# Substitutions in an antibody Fv designed against a YhbY family RNA-binding protein

The target is a YhbY family RNA-binding protein from Methanomicrobiales.

Target sequence: MNNDIFRDSIQDLRPTVWIGKQGCTDTIVEEIVQQLEKKKVIKVKCLRNTDVDPEDLARKAGAELAGVRGRTMILVKKRKN

Starting Fv, numbered sequentially along each chain: VH: EVQLVQSGAEVKKPGASVKVSCEASGYTFGDRAINWVRQATGQGPEWMGWMDAFYGLFGYAQKFQGRVTLTGDTSISTAYMELSSLRSEDTAVYYCARGLNRIWRGNGIYFDLWGRGTLVTVSS VL: DIVMTQSPSILSASVGDRVTITCRASQTVSNYLAWYQQKPAEAPKLLIYKASSLQSGVPSRFSGSGSGTEFTLTISSLQPDDFGIYYCQQSYNGGINFGQGTKVEIK

In silico complex, binder last:
């Protein structure tokens, strides 16, 4: 993986959702939706041995994907236009 | 019309700092990330970092470790790039550039709108 | 850093010629590649994004192709307005790097 960014928001945010070996369950998606009703930005961390597609998760949660680094991703609240 | 208007040319001594402004007009400033790209005479462009003022997200290129700060003020639709500990090799034209995508996503970053550039000269 | 190497460094051609410029990446960048044109004393202008997508307002004589490590920009019929320096730019996995440029001169 080629990452030329020295310091970014992904490093500075603390995760508020963890995805374990059961994967991207409906419960995890609902938790993300609820958090994004209160926050603009959340960080999601996948535990080792999980297979999660970040774009698919963002779509299921009605969110935008704003970054991926290793086992973490940043999901943001969609703007209402 | 849609544009990015940058502050004027600067002359600095080694060790000083410079802060370049970039005011967006013709679109909603927070809808797109602002990137900063510099270009020394006779050389290709060099990306410095990005900042998304709506979400409060940012990223800095490794080369500018500890020297660059990117900020924004949505109330006046203006982004800022500050570069500290200047050296003669920092002499370049500094551009602000708008990302094509609404959100910076780690992949597929392209710059569809550029400011005219700000010449920063660092001379001993 | 992914090194982006363009060829040729300088290209002289006549109006009406078909011109190709090559950009090679030191490792795969998938299709996350853009082409820019820069005229003297101006900022770069986006021509092509995502390897082959033509930016709005760019003449259809410009086209891009390639994926992975090798990409080309083609101008099907060179016009006097096309002189300048062309840059490729990758944006894969959080990195952003530009090529060293190709200067296109009209004979």
């Amino acid at each position: 993986m080629n990452n030329d960014i020295f310091r970014d928001s992904i490093q500075d945010l603390r995760p508020t959702v963890w995805i374990g070996k059961q994967g991207c369950t409906d419960t995890i998606v609902e938790e993300i939706v609820q958090q994004l009703e209160k926050k603009k930005v959340i960080k999601v961390k996948c535990l080792r041995n999980t297979d999660v597609d970040p774009e698919d998760l963002a779509r299921k949660a009605g969110a935008e994907l704003a970054g991926v680094r290793g086992r973490t991703m940043i999901l943001v609240k969609k703007r209402k236009n | 019309e849609v544009q990015l208007v940058q502050s004027g040319a600067e002359v600095k001594k080694p060790g000083a700092s410079v802060k370049v402004s970039c005011e967006a007009s013709g679109y909603t400033f927070g809808d797109r990330a602002i990137n900063w790209v510099r270009q020394a005479t006779g050389q290709g462009p060099e990306w410095m970092g990005w900042m998304d003022a709506f979400y409060g997200l940012f990223g800095y290129a490794q080369k500018f470790q500890g020297r660059v700060t990117l900020t924004g003020d949505t109330s006046i639709s203006t982004a800022y790039m500050e570069l500290s500990s200047l050296r003669s090799e920092d002499t370049a034209v500094y551009y602000c550039a708008r990302g094509l995508n609404r959100i910076w996503r780690g992949n597929g970053i392209y710059f569809d709108l550029w400011g005219r550039g700000t010449l920063v000269t660092v001379s001993s | 850093d992914i090194v982006m190497t363009q060829s040729p460094s300088i290209l002289s051609a006549s109006v009406g010629d078909r011109v190709t410029i090559t950009c090679r990446a030191s490792q795969t960048v998938s299709n996350y590649l853009a082409w820019y044109q820069q005229k003297p004393a101006e900022a770069p202008k986006l021509l092509i994004y995502k390897a082959s997508s033509l930016q709005s307002g760019v003449p259809s004589r410009f086209s891009g192709s390639g994926s992975g490590t090798e990409f080309t920009l083609t101008i099907s019929s060179l016009q006097p307005d096309d002189f300048g320096i062309y840059y490729c730019q990758q944006s894969y996995n959080g990195g952003i790097n530009f090529g060293q440029g190709t200067k296109v001169e009209i004979k």

All structures and effects described here come from computation, and none has been measured experimentally.

## 1. VH F58S/W104F

VH F58S/W104F gives a large predicted loss against the starting design. VH F58 originally rests against target R7 and D8, with backbone hydrogen bonding to S9, while VH W104 only grazes target A66. The mutant cannot be placed reliably on the target. Losing the F58 ring may be responsible, but the pairing leaves this unresolved.

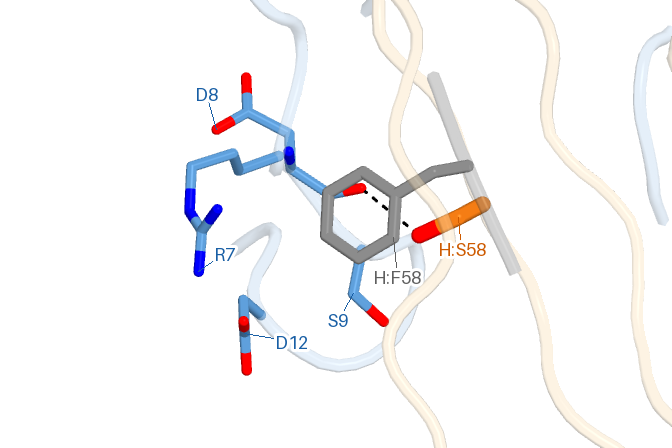
VH F58S, with the old side chain in gray, the new one in orange and target R7, D8, S9 and D12 in blue. Throughout, dashed lines are the polar contacts of just the one model drawn; the text goes by what most predictions agree on, which may be fewer bonds.

## 2. VL N93I

VL N93I is predicted to improve binding and becomes the current lead. Both side chains merely brush target N2, so local contacts do not explain the gain. The pose shifts, however, and VH W50 now lies against target I5 and F6 and hydrogen bonds to the I5 backbone. This may outweigh the contacts lost between VH Y60, Q65 and I103 and target R7, F6 and E64, respectively.

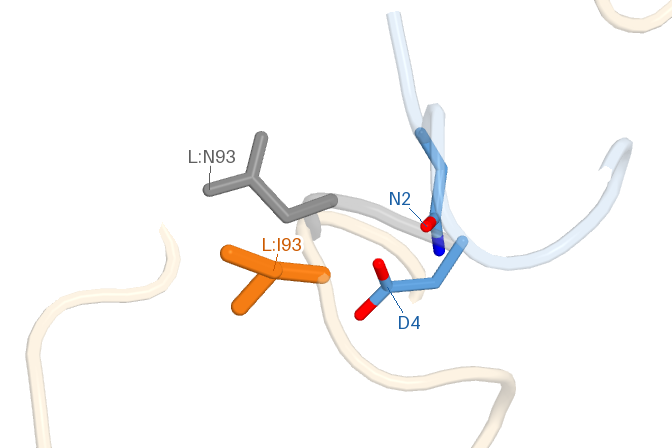
VL N93I near target N2 and D4, with the old binder laid onto the new pose.

## 3. VH G59Q/VL Y92R

Combining VH G59Q with VL Y92R produces a predicted loss. VH Q59 reaches target F6, where glycine only skimmed I5 and D8, and VL R92 gives up the tyrosine's faint contact with target N2. As the pose moves, VH W47 and W50 lose their hold on target I5, which probably costs more than the glutamine adds.

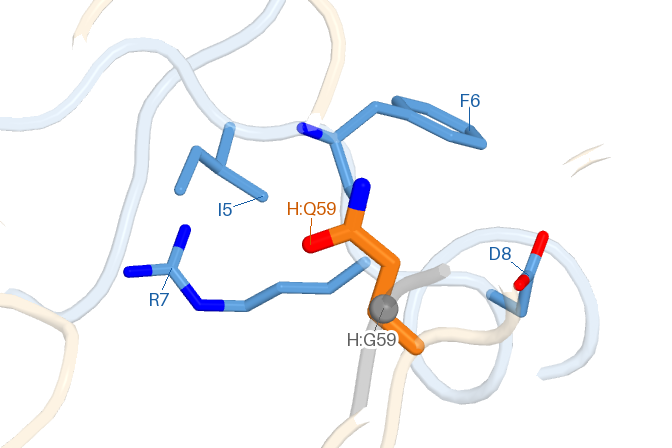
VH G59Q beside target I5, F6, R7 and D8.

## 4. VH L57Y

VH L57Y is predicted to impair binding severely. The current lead's leucine sits against target V41, a match of aliphatic side chains, whereas the mutant has no dependable binding mode. A tyrosine ring may be too large for this space.

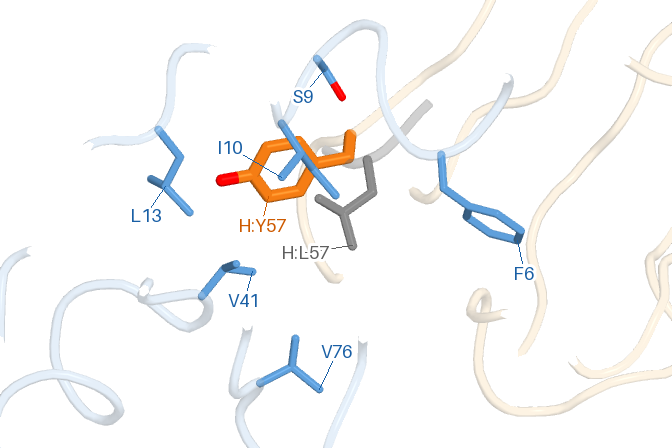
VH L57Y among target F6, S9, I10, L13, V41 and V76.

## 5. VH L57D

With VH L57D, the predicted loss is large. No credible complex emerges to show what replaces the leucine's contact with target V41. A likely cause is the cost of stripping water from a carboxylate beside a nonpolar surface.

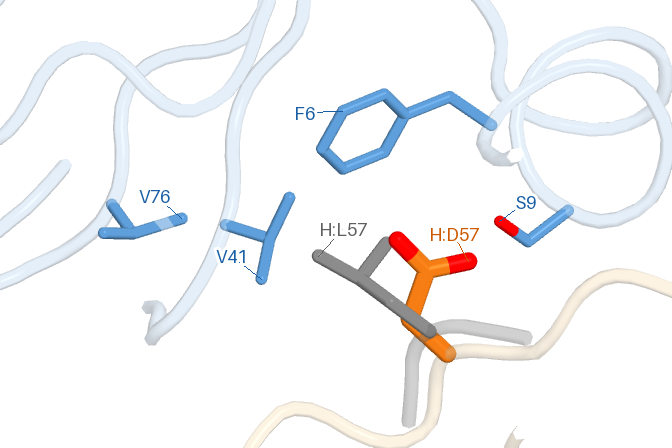
VH L57D laid onto the earlier design's pose, near target F6, S9, V41 and V76.

## 6. VH F54T/F58R

VH F54T/F58R brings a large predicted loss. In the current lead, VH F54 lies along target K40 and R79, and VH F58 along target D8 and S9, each adding backbone hydrogen bonding. The mutant's placement is too uncertain to assign contacts. Removing aromatic surface plausibly hurts, although neither substitution can be blamed alone.

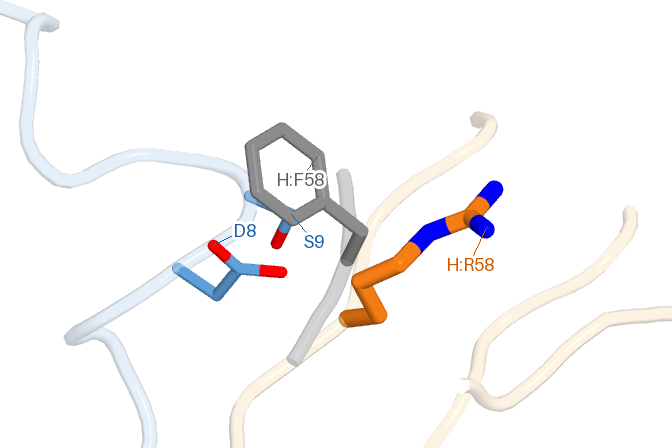
VH F58R beside target D8 and S9.

## 7. VH Y55N

VH Y55N is predicted to impair binding greatly. The tyrosine covers target K40, V41 and V76 and hydrogen bonds to the K77 backbone, while the mutant finds no well-defined pose. Asparagine can also hydrogen bond, but is probably too short and polar to span this patch.

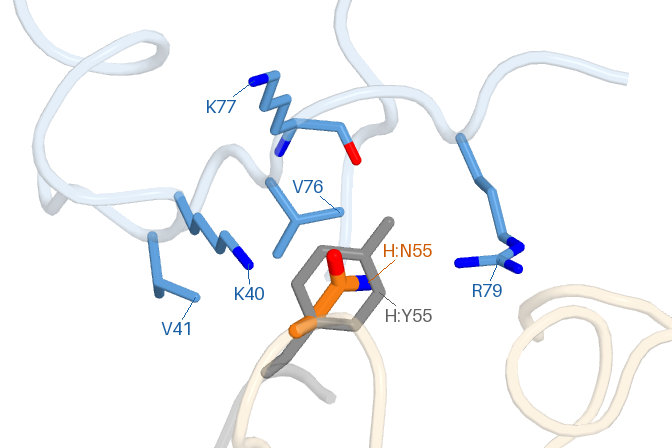
VH Y55N with target K40, V41, V76, K77 and R79.

## 8. VH W104Y

The result for VH W104Y is a predicted loss. Although marginal in the starting pose, the tryptophan spans target F6, L65, A66 and V76 in the current lead. Tyrosine retains only A66, and the salt bridge from VH R105 to target E64 also disappears. The smaller ring apparently covers too little of this hydrophobic surface.

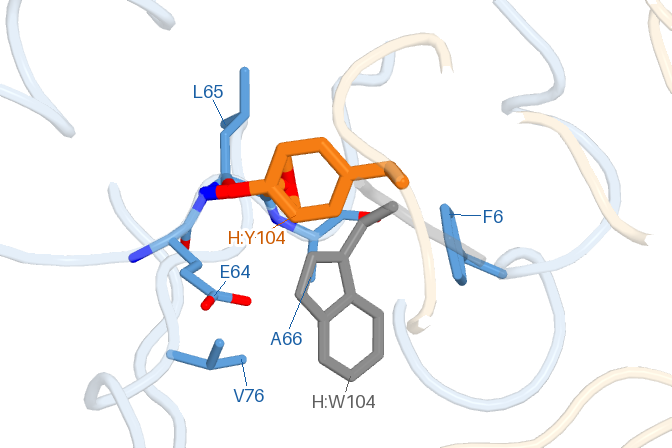
VH W104Y facing target F6, E64, L65, A66 and V76.

## 9. VH L57V

VH L57V is predicted to impair binding. Valine meets target I10 instead of V41, and hydrogen bonds are lost from VH W50 to target I5 and from VH Y60 and Q65 to target D8. The loss is milder than with tyrosine or aspartate, suggesting that aliphatic character helps but leucine's reach and shape also matter.

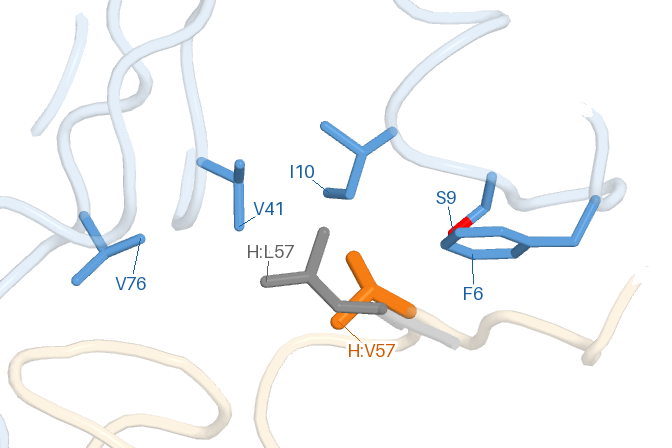
VH L57V among target F6, S9, I10, V41 and V76.

## 10. VH Y55W

VH Y55W leads to a large predicted loss. Tryptophan keeps target V41, V76 and the hydrogen bond to the K77 backbone, but trades K40 for R79. The salt bridge to target R79 passes from VH D31 to VH D52, and VH I103 leaves target I5 and F6 for E64. The larger ring seems to disturb its neighbours, so tyrosine may be about the size this site accepts.

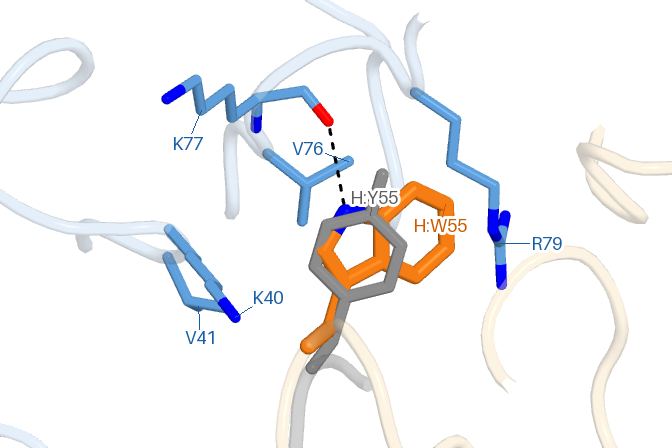
VH Y55W with target K40, V41, V76, K77 and R79.

## 11. VH R105K

VH R105K yields a predicted gain and joins VL N93I in the current lead. Lysine preserves the salt bridge to target E64, so the benefit may arise elsewhere. VH L57 reaches target I74, the VL S91 backbone hydrogen bonds to target N2, and VH F58 gains target D12 while giving up some contact with S9. The more compact cation may let the interface settle differently.

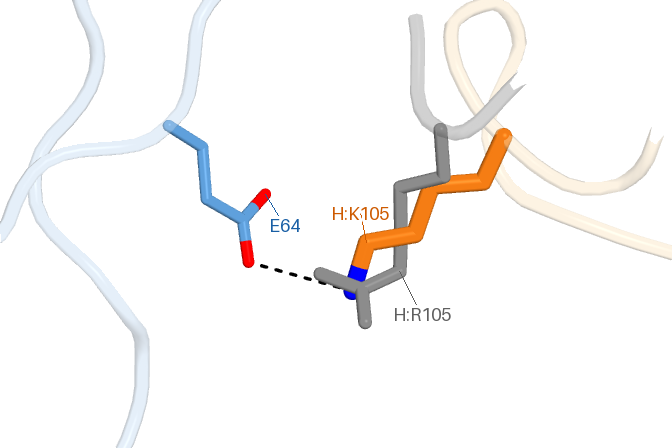
VH R105K opposite target E64.

## 12. VH F54Y/I103V

VH F54Y/I103V is predicted to improve binding, and both substitutions enter the current lead. VH Y54 keeps the ring contact with target K40 and R79 and the backbone hydrogen bond to K40. VH V103 meets target I5 and F6, as isoleucine did. These unchanged contacts neither explain the gain nor show which substitution supplies it.

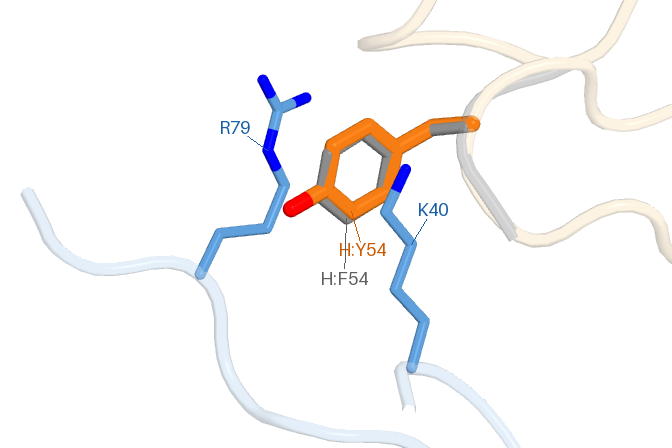
VH F54Y alongside target K40 and R79.

## 13. VH K105G

For VH K105G, the outcome is a large predicted loss. Lysine both leans on target E64 and pairs with its charge, whereas glycine makes no lasting contact. The contacts with target I74, D12 and N2 that arrived with the lysine also vanish, suggesting that it supports the wider interface.

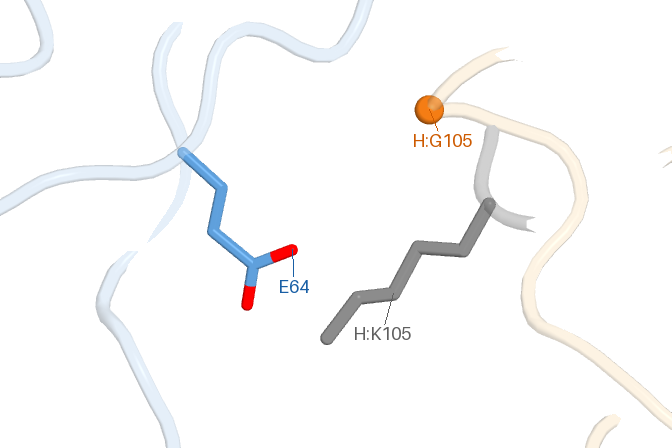
VH K105G opposite target E64.

## 14. VH L57I/VL G94L

Together, VH L57I and VL G94L are predicted to impair binding severely. The pose shifts, and VH I57 contacts target I10 and V41 instead of I74. VL L94 hardly reaches target D4, to which the glycine backbone was hydrogen bonded. Altered branching in VH, reduced backbone freedom in VL, or both could be responsible.

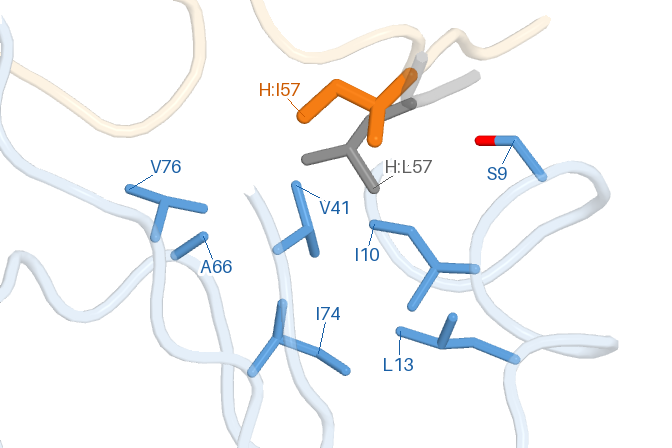
VH L57I among target S9, I10, L13, V41, A66, I74 and V76.

## 15. VL S91T/G95Y

VL S91T/G95Y shows a large predicted loss. Both original residues hydrogen bond to target N2 through their backbones, and neither replacement holds a stable contact. In the shifted pose, VH also loses contacts with target I74 and D12, along with the hydrogen bond from VH W104 to target E64. Added bulk may keep CDR-L3 from fitting the target's N-terminus, though the separate effects are unknown.

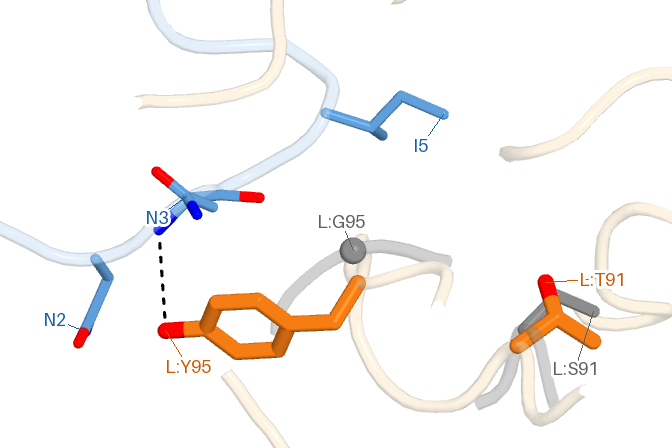
VL S91T/G95Y near target N2, N3 and I5.

## 16. VH W104L

VH W104L is predicted to impair binding greatly. Leucine still touches target F6, A66 and V76, but the hydrogen bond to E64 is gone. Taken with the tyrosine mutant, this suggests that the site favors the indole's combination of broad surface and a well-placed hydrogen bond donor.

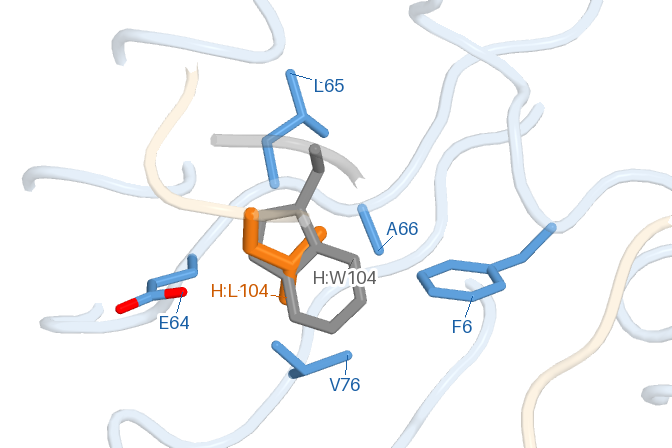
VH W104L facing target F6, E64, L65, A66 and V76.

## The final design and what the target favors

The best design is mutant 12, which carries VH F54Y/I103V/R105K and VL N93I. It shows a large predicted gain over the start, with a confidently modelled interface.

Final Fv: VH: EVQLVQSGAEVKKPGASVKVSCEASGYTFGDRAINWVRQATGQGPEWMGWMDAYYGLFGYAQKFQGRVTLTGDTSISTAYMELSSLRSEDTAVYYCARGLNRVWKGNGIYFDLWGRGTLVTVSS VL: DIVMTQSPSILSASVGDRVTITCRASQTVSNYLAWYQQKPAEAPKLLIYKASSLQSGVPSRFSGSGSGTEFTLTISSLQPDDFGIYYCQQSYIGGINFGQGTKVEIK

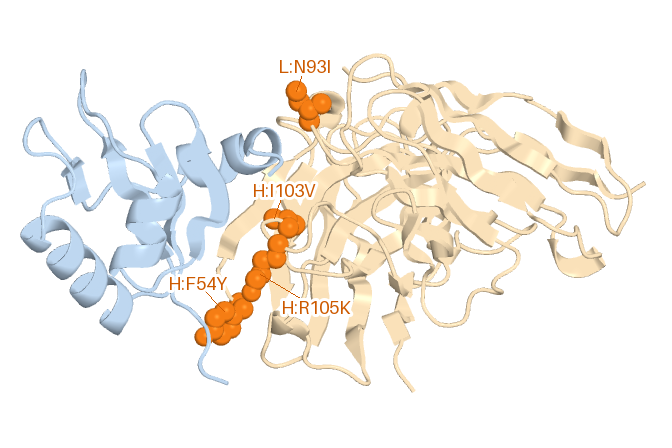
The whole final complex, with the target in pale blue, the binder in pale orange and side chains that differ from the start as orange spheres.

The predictions favor closely fitted hydrophobic side chains over the target's strands: tyrosine at VH 55 against target V41 and V76, leucine at VH 57 against target I74, and tryptophan at VH 104 across target A66, V76 and nearby F6. They also favor keeping VH W47, W50 and an aliphatic residue at VH 103 against the helical patch formed by target I5 and F6.

Around this core, the preferred design has a cation at VH 105 for target E64, with lysine ahead of arginine, and keeps VH D31 paired with target R79. Isoleucine at VL 93 appears to help indirectly. Aromatic rings at VH 54 and 58, and small residues at VL 91, 94 and 95 whose backbones reach target N2 and D4, look worth keeping, though that evidence comes from paired substitutions.

The predictions argue against shrinking or enlarging VH Y55, placing an acidic, aromatic or shorter side chain at VH 57, making VH W104 smaller, or removing the cationic side chain at VH 105.